A minibinder for a CARDB domain-containing protein from Rubrobacteraceae

The target is a CARDB domain-containing protein from Rubrobacteraceae.

Target sequence: MFGGRGRPDLRISQSLGAFAGPGEEISPLHVFFGVSNTGSEEVEVSRVYVCAKGRSVHEGGFGGAPTLPFTLAPGASIRFHTRARALATDLKEAGYDGRPRVRLVVEDALGSRREKNFRFRVDEYLRLKDE

Starting binder sequence: MTIVTPSFEDGVLRIRVEDGDKVAEYVFEAKKVSISVLRKAKEKVKENKLAYKLLEKILEVAESAGEGEDSLEIKFKGLLVYRKKDGADFLKAQ

Computed backbone of the complex, before any changes:
């Protein structure tokens, strides 16, 4: 007998990118995440964080995300972001360098999770001079 | 709000510029993403300042990593321009 819930039907994407600023300038590089509810039921998202080796290393400070917790209706998507240098700083402070494999974790109100693995360059983003 | 992003999947490098419902994509075929591929893509997109500046920054990251140059081929497929309700138009590089 298994009384737990299955994982939420979320699809997660990850990319680099930047915003356009005034005068066709670009912002500093950001890591962009997309989360889509591909299921038929609402998902209440309670936590969003980047994890390395089972520890949260970057939580909070995501731009574009609604205040947690938030509800993602069936078929709905959101995109949010964090500065690449900010993520690199947190990884470095947690003892990671080089190109570690990390995960974006999206946790629902019942504690179930969906994850997206990606590799991330730490020292290179720390060398970026932009704000 | 305008966002500019790279992606690489299944041998296709895309530089995507989004402004609400309007999207433009520079599309390239490449075996992998390398310094030489990024340099060649940058020159193909130079009339779109946002795409060009994005590639400059990505190259700065790749060069900081100490990645060597190689001679990998890249094939520019064109510029796709579309709106949310319209199909993509395939255009020659500007």
């Amino acid at each position: 007998m298994f009384g737990g819930r299955g994982r939420p039907d979320l699809r997660i994407s990850q990319s680099l990118g930047a915003f356009a600023g005034p005068g066709e300038e670009i912002s500093p590089l950001h890591v962009f995440f997309g989360v889509s509810n591909t299921g038929s039921e609402e998902v209440e998202v309670s936590r969003v964080y980047v994890c390395a080796k089972g520890r949260s290393v970057h939580e909070g400070g995501f731009g574009g995300a609604p205040t947690l917790p938030f509800t993602l209706a069936p078929g709905a998507s959101i995109r949010f972001h964090t500065r690449a240098r900010a993520l690199a700083t947190d990884l470095k402070e947690a003892g990671y360098d080089g190109r570690p494999r990390v995960r974006l974790v999206v946790e629902d109100a019942l504690g179930s999770r969906r994850e997206k693995n990606f590799r991330f360059r730490v020292d290179e983003y720390l060398r970026l001079k932009d704000e | 709000m305008t966002i500019v992003t790279p992606s690489f999947e299944d041998g296709v490098l895309r530089i995507r510029v989004e402004d609400g419902d309007k999207v433009a994509e520079y599309v390239f075929e490449a075996k992998k993403v390398s310094i030489s591929v990024l340099r060649k893509a940058k020159e193909k997109v130079k009339e779109n300042k946002l795409a060009y500046k994005l590639l400059e920054k990505i190259l700065e990251v790749a060069e900081s990593a100490g990645e060597g140059e190689d001679s990998l081929e890249i094939k520019f497929k064109g510029l796709l321009v579309y709106r949310k309700k319209d199909g993509a138009d395939f255009l020659k590089a500007q």

All the structures and effects described here are computational predictions, and none has been confirmed by experiment.

We begin with the mutation A65V, comparing it, as we do every candidate, with the best design so far, which we call the parent sequence. A65 sits in the binder's second helix and rests against the target's E124. The mutation is predicted to be very harmful. Valine still touches E124, but the neighboring binder residue S64 loses a backbone hydrogen bond to the target's R127. The branched side chain may need more room than the site offers.

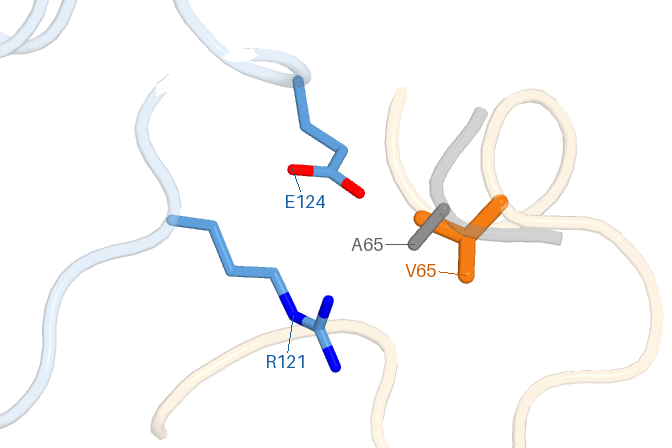
A65V beside target residues R121 and E124, with the old side chain in gray, the new one in orange and the target's residues in blue. Only one of the repeated predictions is pictured each time, with dashes for its possible hydrogen bonds; some don't hold up in repeat predictions, and the text doesn't count them.

Staying at this position, A65S adds a hydroxyl to the alanine that meets the target's E124. This candidate ranks about level with the parent sequence, and we keep alanine. Serine preserves the E124 contact, although a hydrogen bond from binder S64 to target R127 disappears. Its small size probably explains why it is tolerated.

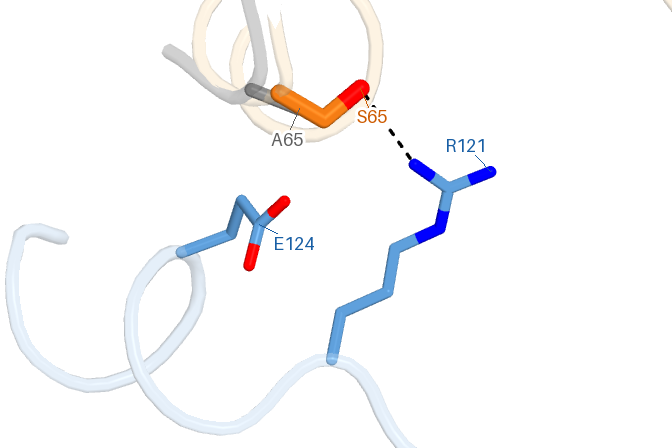
A65S with target residues R121 and E124.

Now we move to the binder's first strand for V4Q. V4 lies against the target's A18, and their backbones are hydrogen bonded. We expect this mutation to reduce affinity sharply. The candidate cannot be placed reliably on the target, so we have no new contacts to read. Valine favors strands, and a longer, polar glutamine may support the pairing less well.

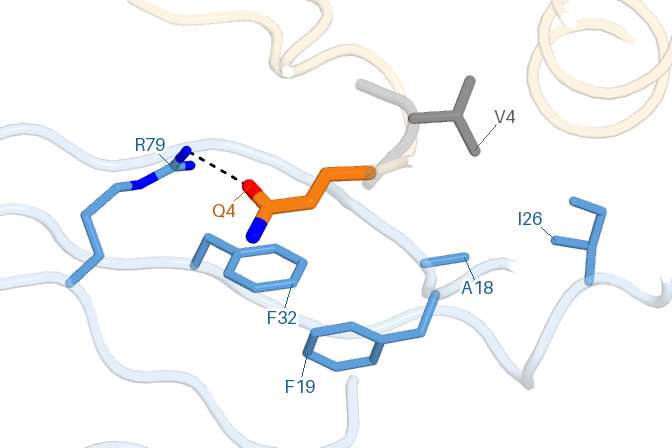
V4Q among target residues A18, F19, I26, F32 and R79.

With A65N, a polar amide replaces the binder methyl group next to the target's E124. The candidate ranks far worse, and its position on the target is uncertain. Taking valine, serine and asparagine together, we can infer that size matters more here than polarity, since only the smallest replacement is accepted.

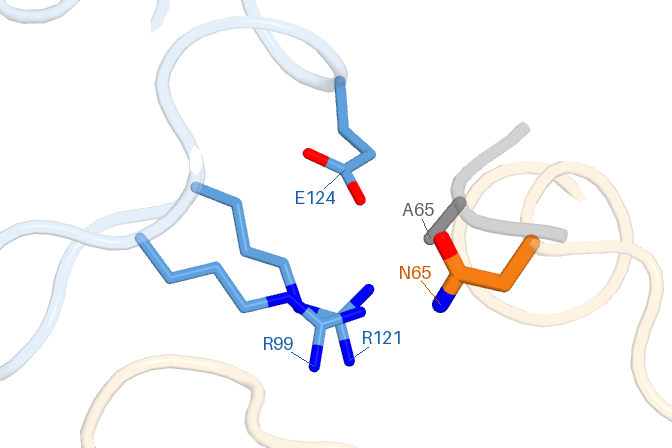
A65N with target residues R99, R121 and E124.

V4F puts an aromatic ring in place of the binder valine that pairs with and leans on the target's A18. The prediction is a large loss of affinity. The backbone hydrogen bond survives, but the side chain now touches the target's A20 instead of A18. Being hydrophobic is apparently not enough. Both glutamine and phenylalanine are longer than valine, which suggests that this spot suits a compact residue.

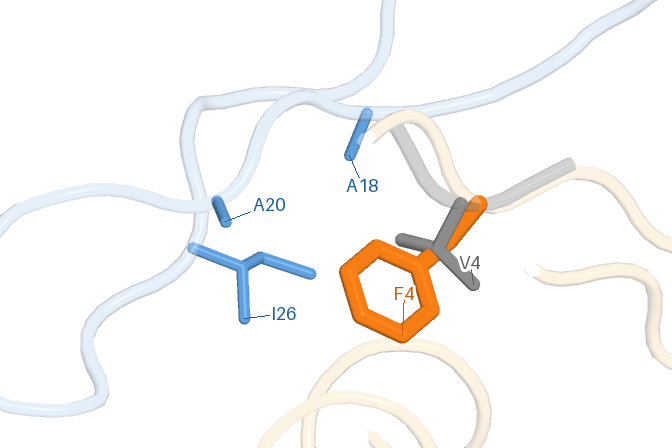
V4F with target residues A18, A20 and I26.

Next, E43K reverses a charge in the binder's first helix, where E43 has no lasting contact with the target. This mutation is predicted to be strongly harmful. Lysine makes no lasting contact either, so the interface does not explain the result. A disturbed balance of charge within the binder is one possibility.

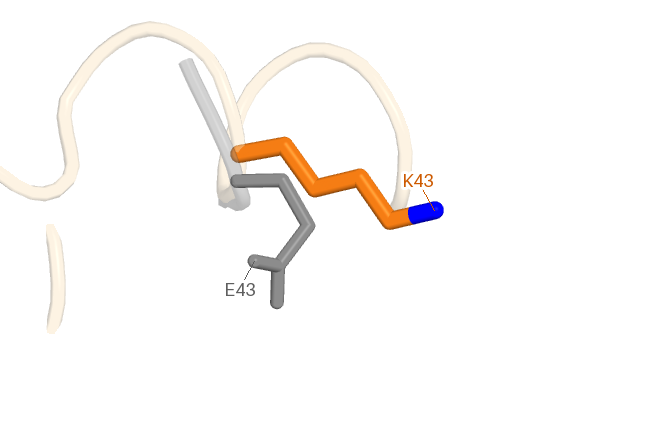
E43K, with no target residue near enough to be drawn.

Back in the binder's second helix, L54Q replaces a leucine that lies over the target's G17. The candidate ranks much worse, and the prediction settles on no dependable arrangement of the pair. Glycine has no side chain, so it leaves a stretch of strand open for a partner to cover. Leucine plausibly fits that space in a way that glutamine does not.

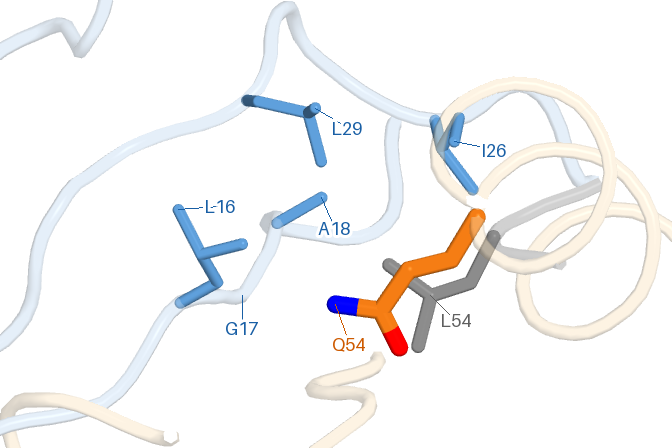
L54Q overlaid on the parent sequence's pose, with target residues L16, G17, A18, I26 and L29.

One helical turn earlier, we try L50Q. The binder's L50 nestles among the target's A20, E24 and I26. Affinity is expected to fall steeply. Glutamine retains only the A20 contact, and the losses spread: binder V4 comes away from target A18, binder P6 from target L16, and binder K53 gives up its salt bridge to target E25. This suggests that the leucine helps seat both the helix and the strand.

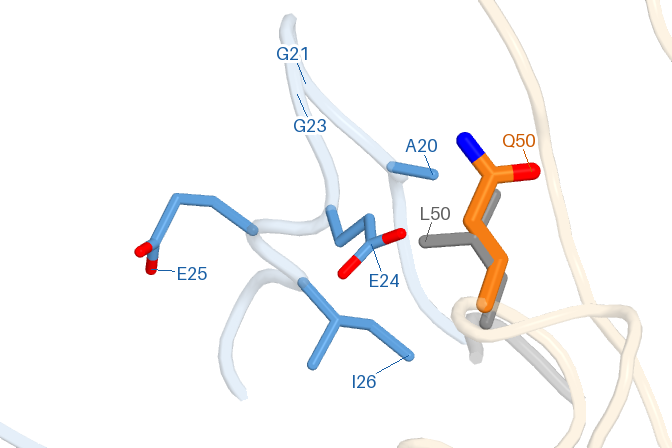
L50Q with target residues A20, G21, G23, E24, E25 and I26.

L80I changes only the branching of a side chain in the binder's fourth strand, at a position with no consistent target contact. It is predicted to be very harmful, and the candidate has no trustworthy placement on the target. Contacts offer no explanation, though the leucine's shape may matter to the binder's own fold.

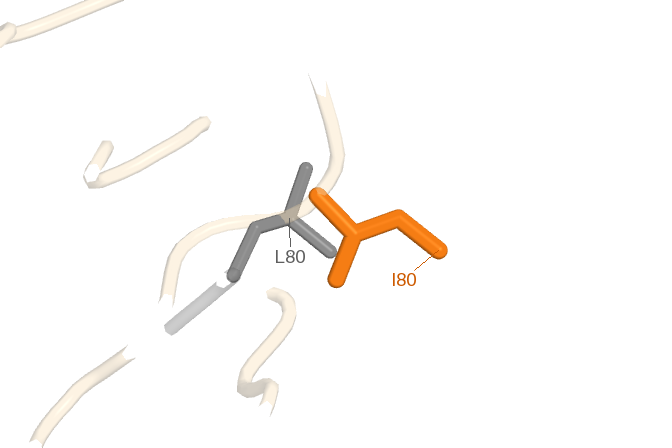
L80I, which lies too far from the target for any of its residues to appear.

In L50R, the binder leucine that touches target A20, E24 and I26 becomes a long, positively charged arginine. This ranks far below the parent sequence, with the complex left poorly defined. You might imagine arginine pairing with the target's nearby glutamates, but the results for arginine and glutamine both point toward a need for nonpolar packing here.

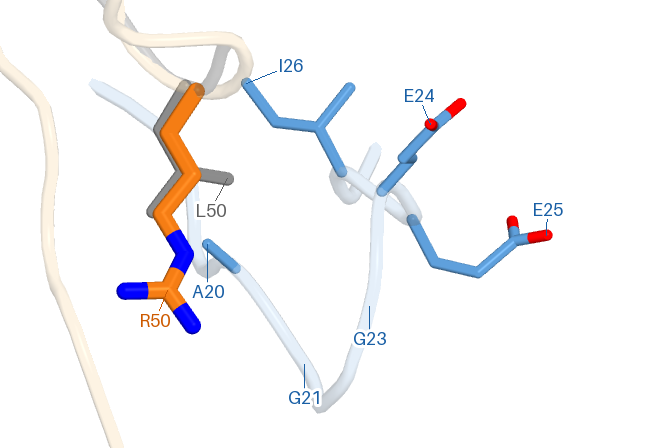
L50R with target residues A20, G21, G23, E24, E25 and I26.

E67W takes us to the loop after the binder's second helix, where E67 forms a salt bridge with the target's R121. The mutation is predicted to be harmless but no real gain, so the parent sequence stands. Tryptophan lies against R121, while binder V61 loses touch with target L128. Aromatic rings often associate well with arginine, which may offset the missing charge pair.

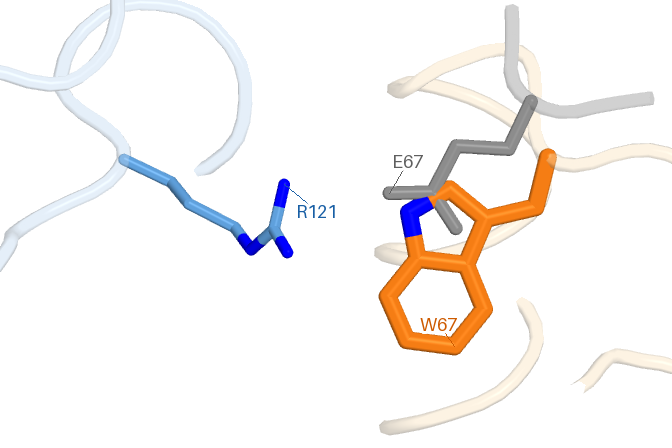
E67W beside target residue R121.

Now consider K49P, in the binder's second helix. K49 both touches the target's E24 and forms a salt bridge with it. The mutation is expected to enhance affinity, and this candidate becomes the parent sequence. Proline keeps the contact with E24 but cannot make the salt bridge, so the contacts alone do not account for the gain. Proline often suits the beginning of a helix, and it may steady the turn that carries binder L50.

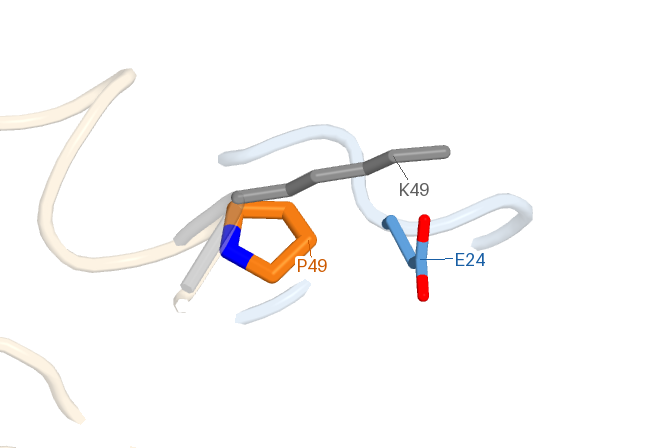
K49P beside target residue E24.

On this new parent sequence, L54V shortens the binder leucine covering the target's G17. The result ranks far worse, and we cannot say with confidence how the candidate sits. Valine is nonpolar, but it has less reach and is less comfortable in a helix. Alongside the glutamine result, this suggests that the position needs both the shape and the hydrophobic character of leucine.

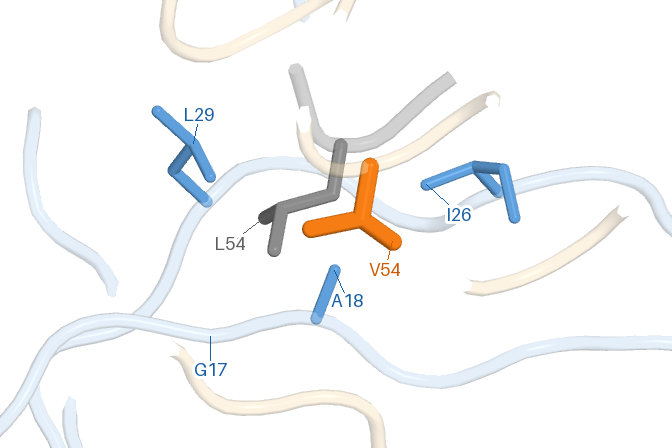
L54V with target residues G17, A18, I26 and L29.

P6A returns us to the binder's first strand, where P6 rests on the target's L16. This mutation is predicted to be helpful, and we carry it forward together with K49P. Alanine forms a backbone hydrogen bond with L16. Further contacts appear along the strand: binder T5 meets target G17, binder S7 meets target S15, and binder E9 makes a salt bridge to target K116. Elsewhere, binder K53 loses its packing against target E25. Proline has no backbone NH to donate, so replacing it probably lets the two strands pair over a longer stretch.

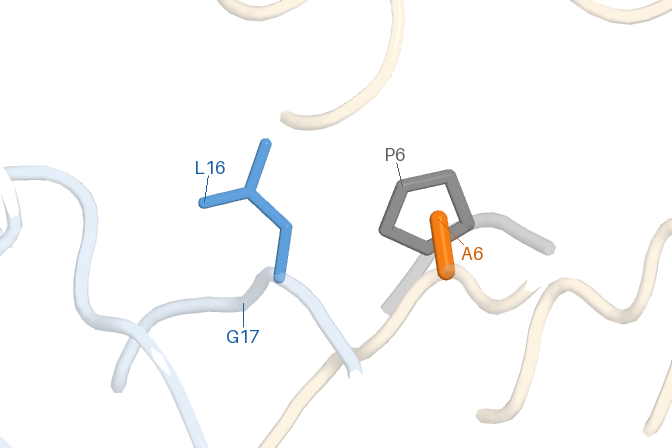
P6A with target residues L16 and G17.

Next door, S7G removes the binder side chain that now touches the target's S15. We see essentially no change in rank, and serine stays. Glycine only grazes the target's Q14 and S15, while binder K57 picks up a contact with target I26. The serine side chain seems to contribute little, or else the new contact compensates.

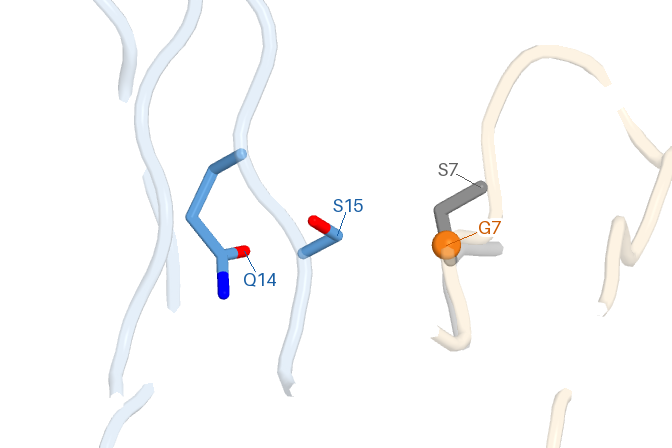
S7G with target residues Q14 and S15.

A6L enlarges the binder alanine whose backbone is hydrogen bonded to the target's L16. It is expected to leave affinity about the same, and we retain alanine. Leucine makes the same backbone bond. Since a small and a large side chain do equally well, the advantage over proline likely comes from the backbone.

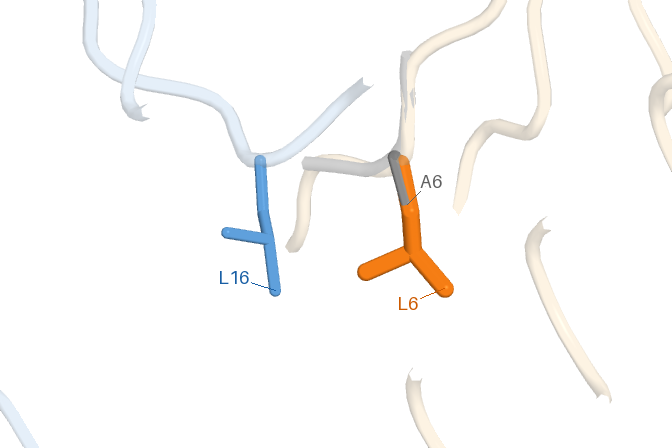
A6L beside target residue L16.

The best design overall therefore carries K49P and P6A. It ranks far better than the starting binder, and its interface is predicted with confidence.

Final binder sequence: MTIVTASFEDGVLRIRVEDGDKVAEYVFEAKKVSISVLRKAKEKVKENPLAYKLLEKILEVAESAGEGEDSLEIKFKGLLVYRKKDGADFLKAQ

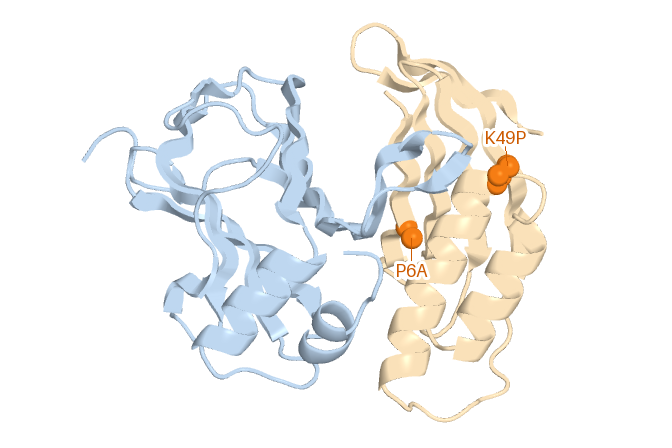
The whole final complex, with the target in pale blue, the binder in pale orange and the side chains that differ from the start as orange spheres.

So what does this target want from a binder? The predictions favor, first, a strand that pairs with its L16, A18 and A20, here through the backbones of binder residues 6, 4 and 2. Position 6 should have a free backbone NH, with alanine or leucine preferred to proline. Position 4 does best with the compact valine, and position 7 accepts serine or glycine. The binder's M1, I3 and T5 also cover the target's aromatic F19 and F32, though those positions remain untested.

Second, the predictions favor a helix alongside that strand, with leucine at position 50 near the target's A20 and E24, and leucine at 54 over its G17. Proline is preferred to lysine at 49. Farther along, binder V61, S64 and A65 meet the target's helical patch around E124 and R127, where position 65 should stay as small as alanine or serine. Salt bridges surround these contacts, but the two we removed, at binder positions 49 and 67, appear dispensable given a suitable replacement.

The changes the predictions disfavor are longer side chains at binder position 4, polar ones at 50, glutamine or valine at 54, and added bulk at 65. They also favor leaving the binder's E43 and L80 in place, a reminder that residues away from the target can matter as much as those that touch it.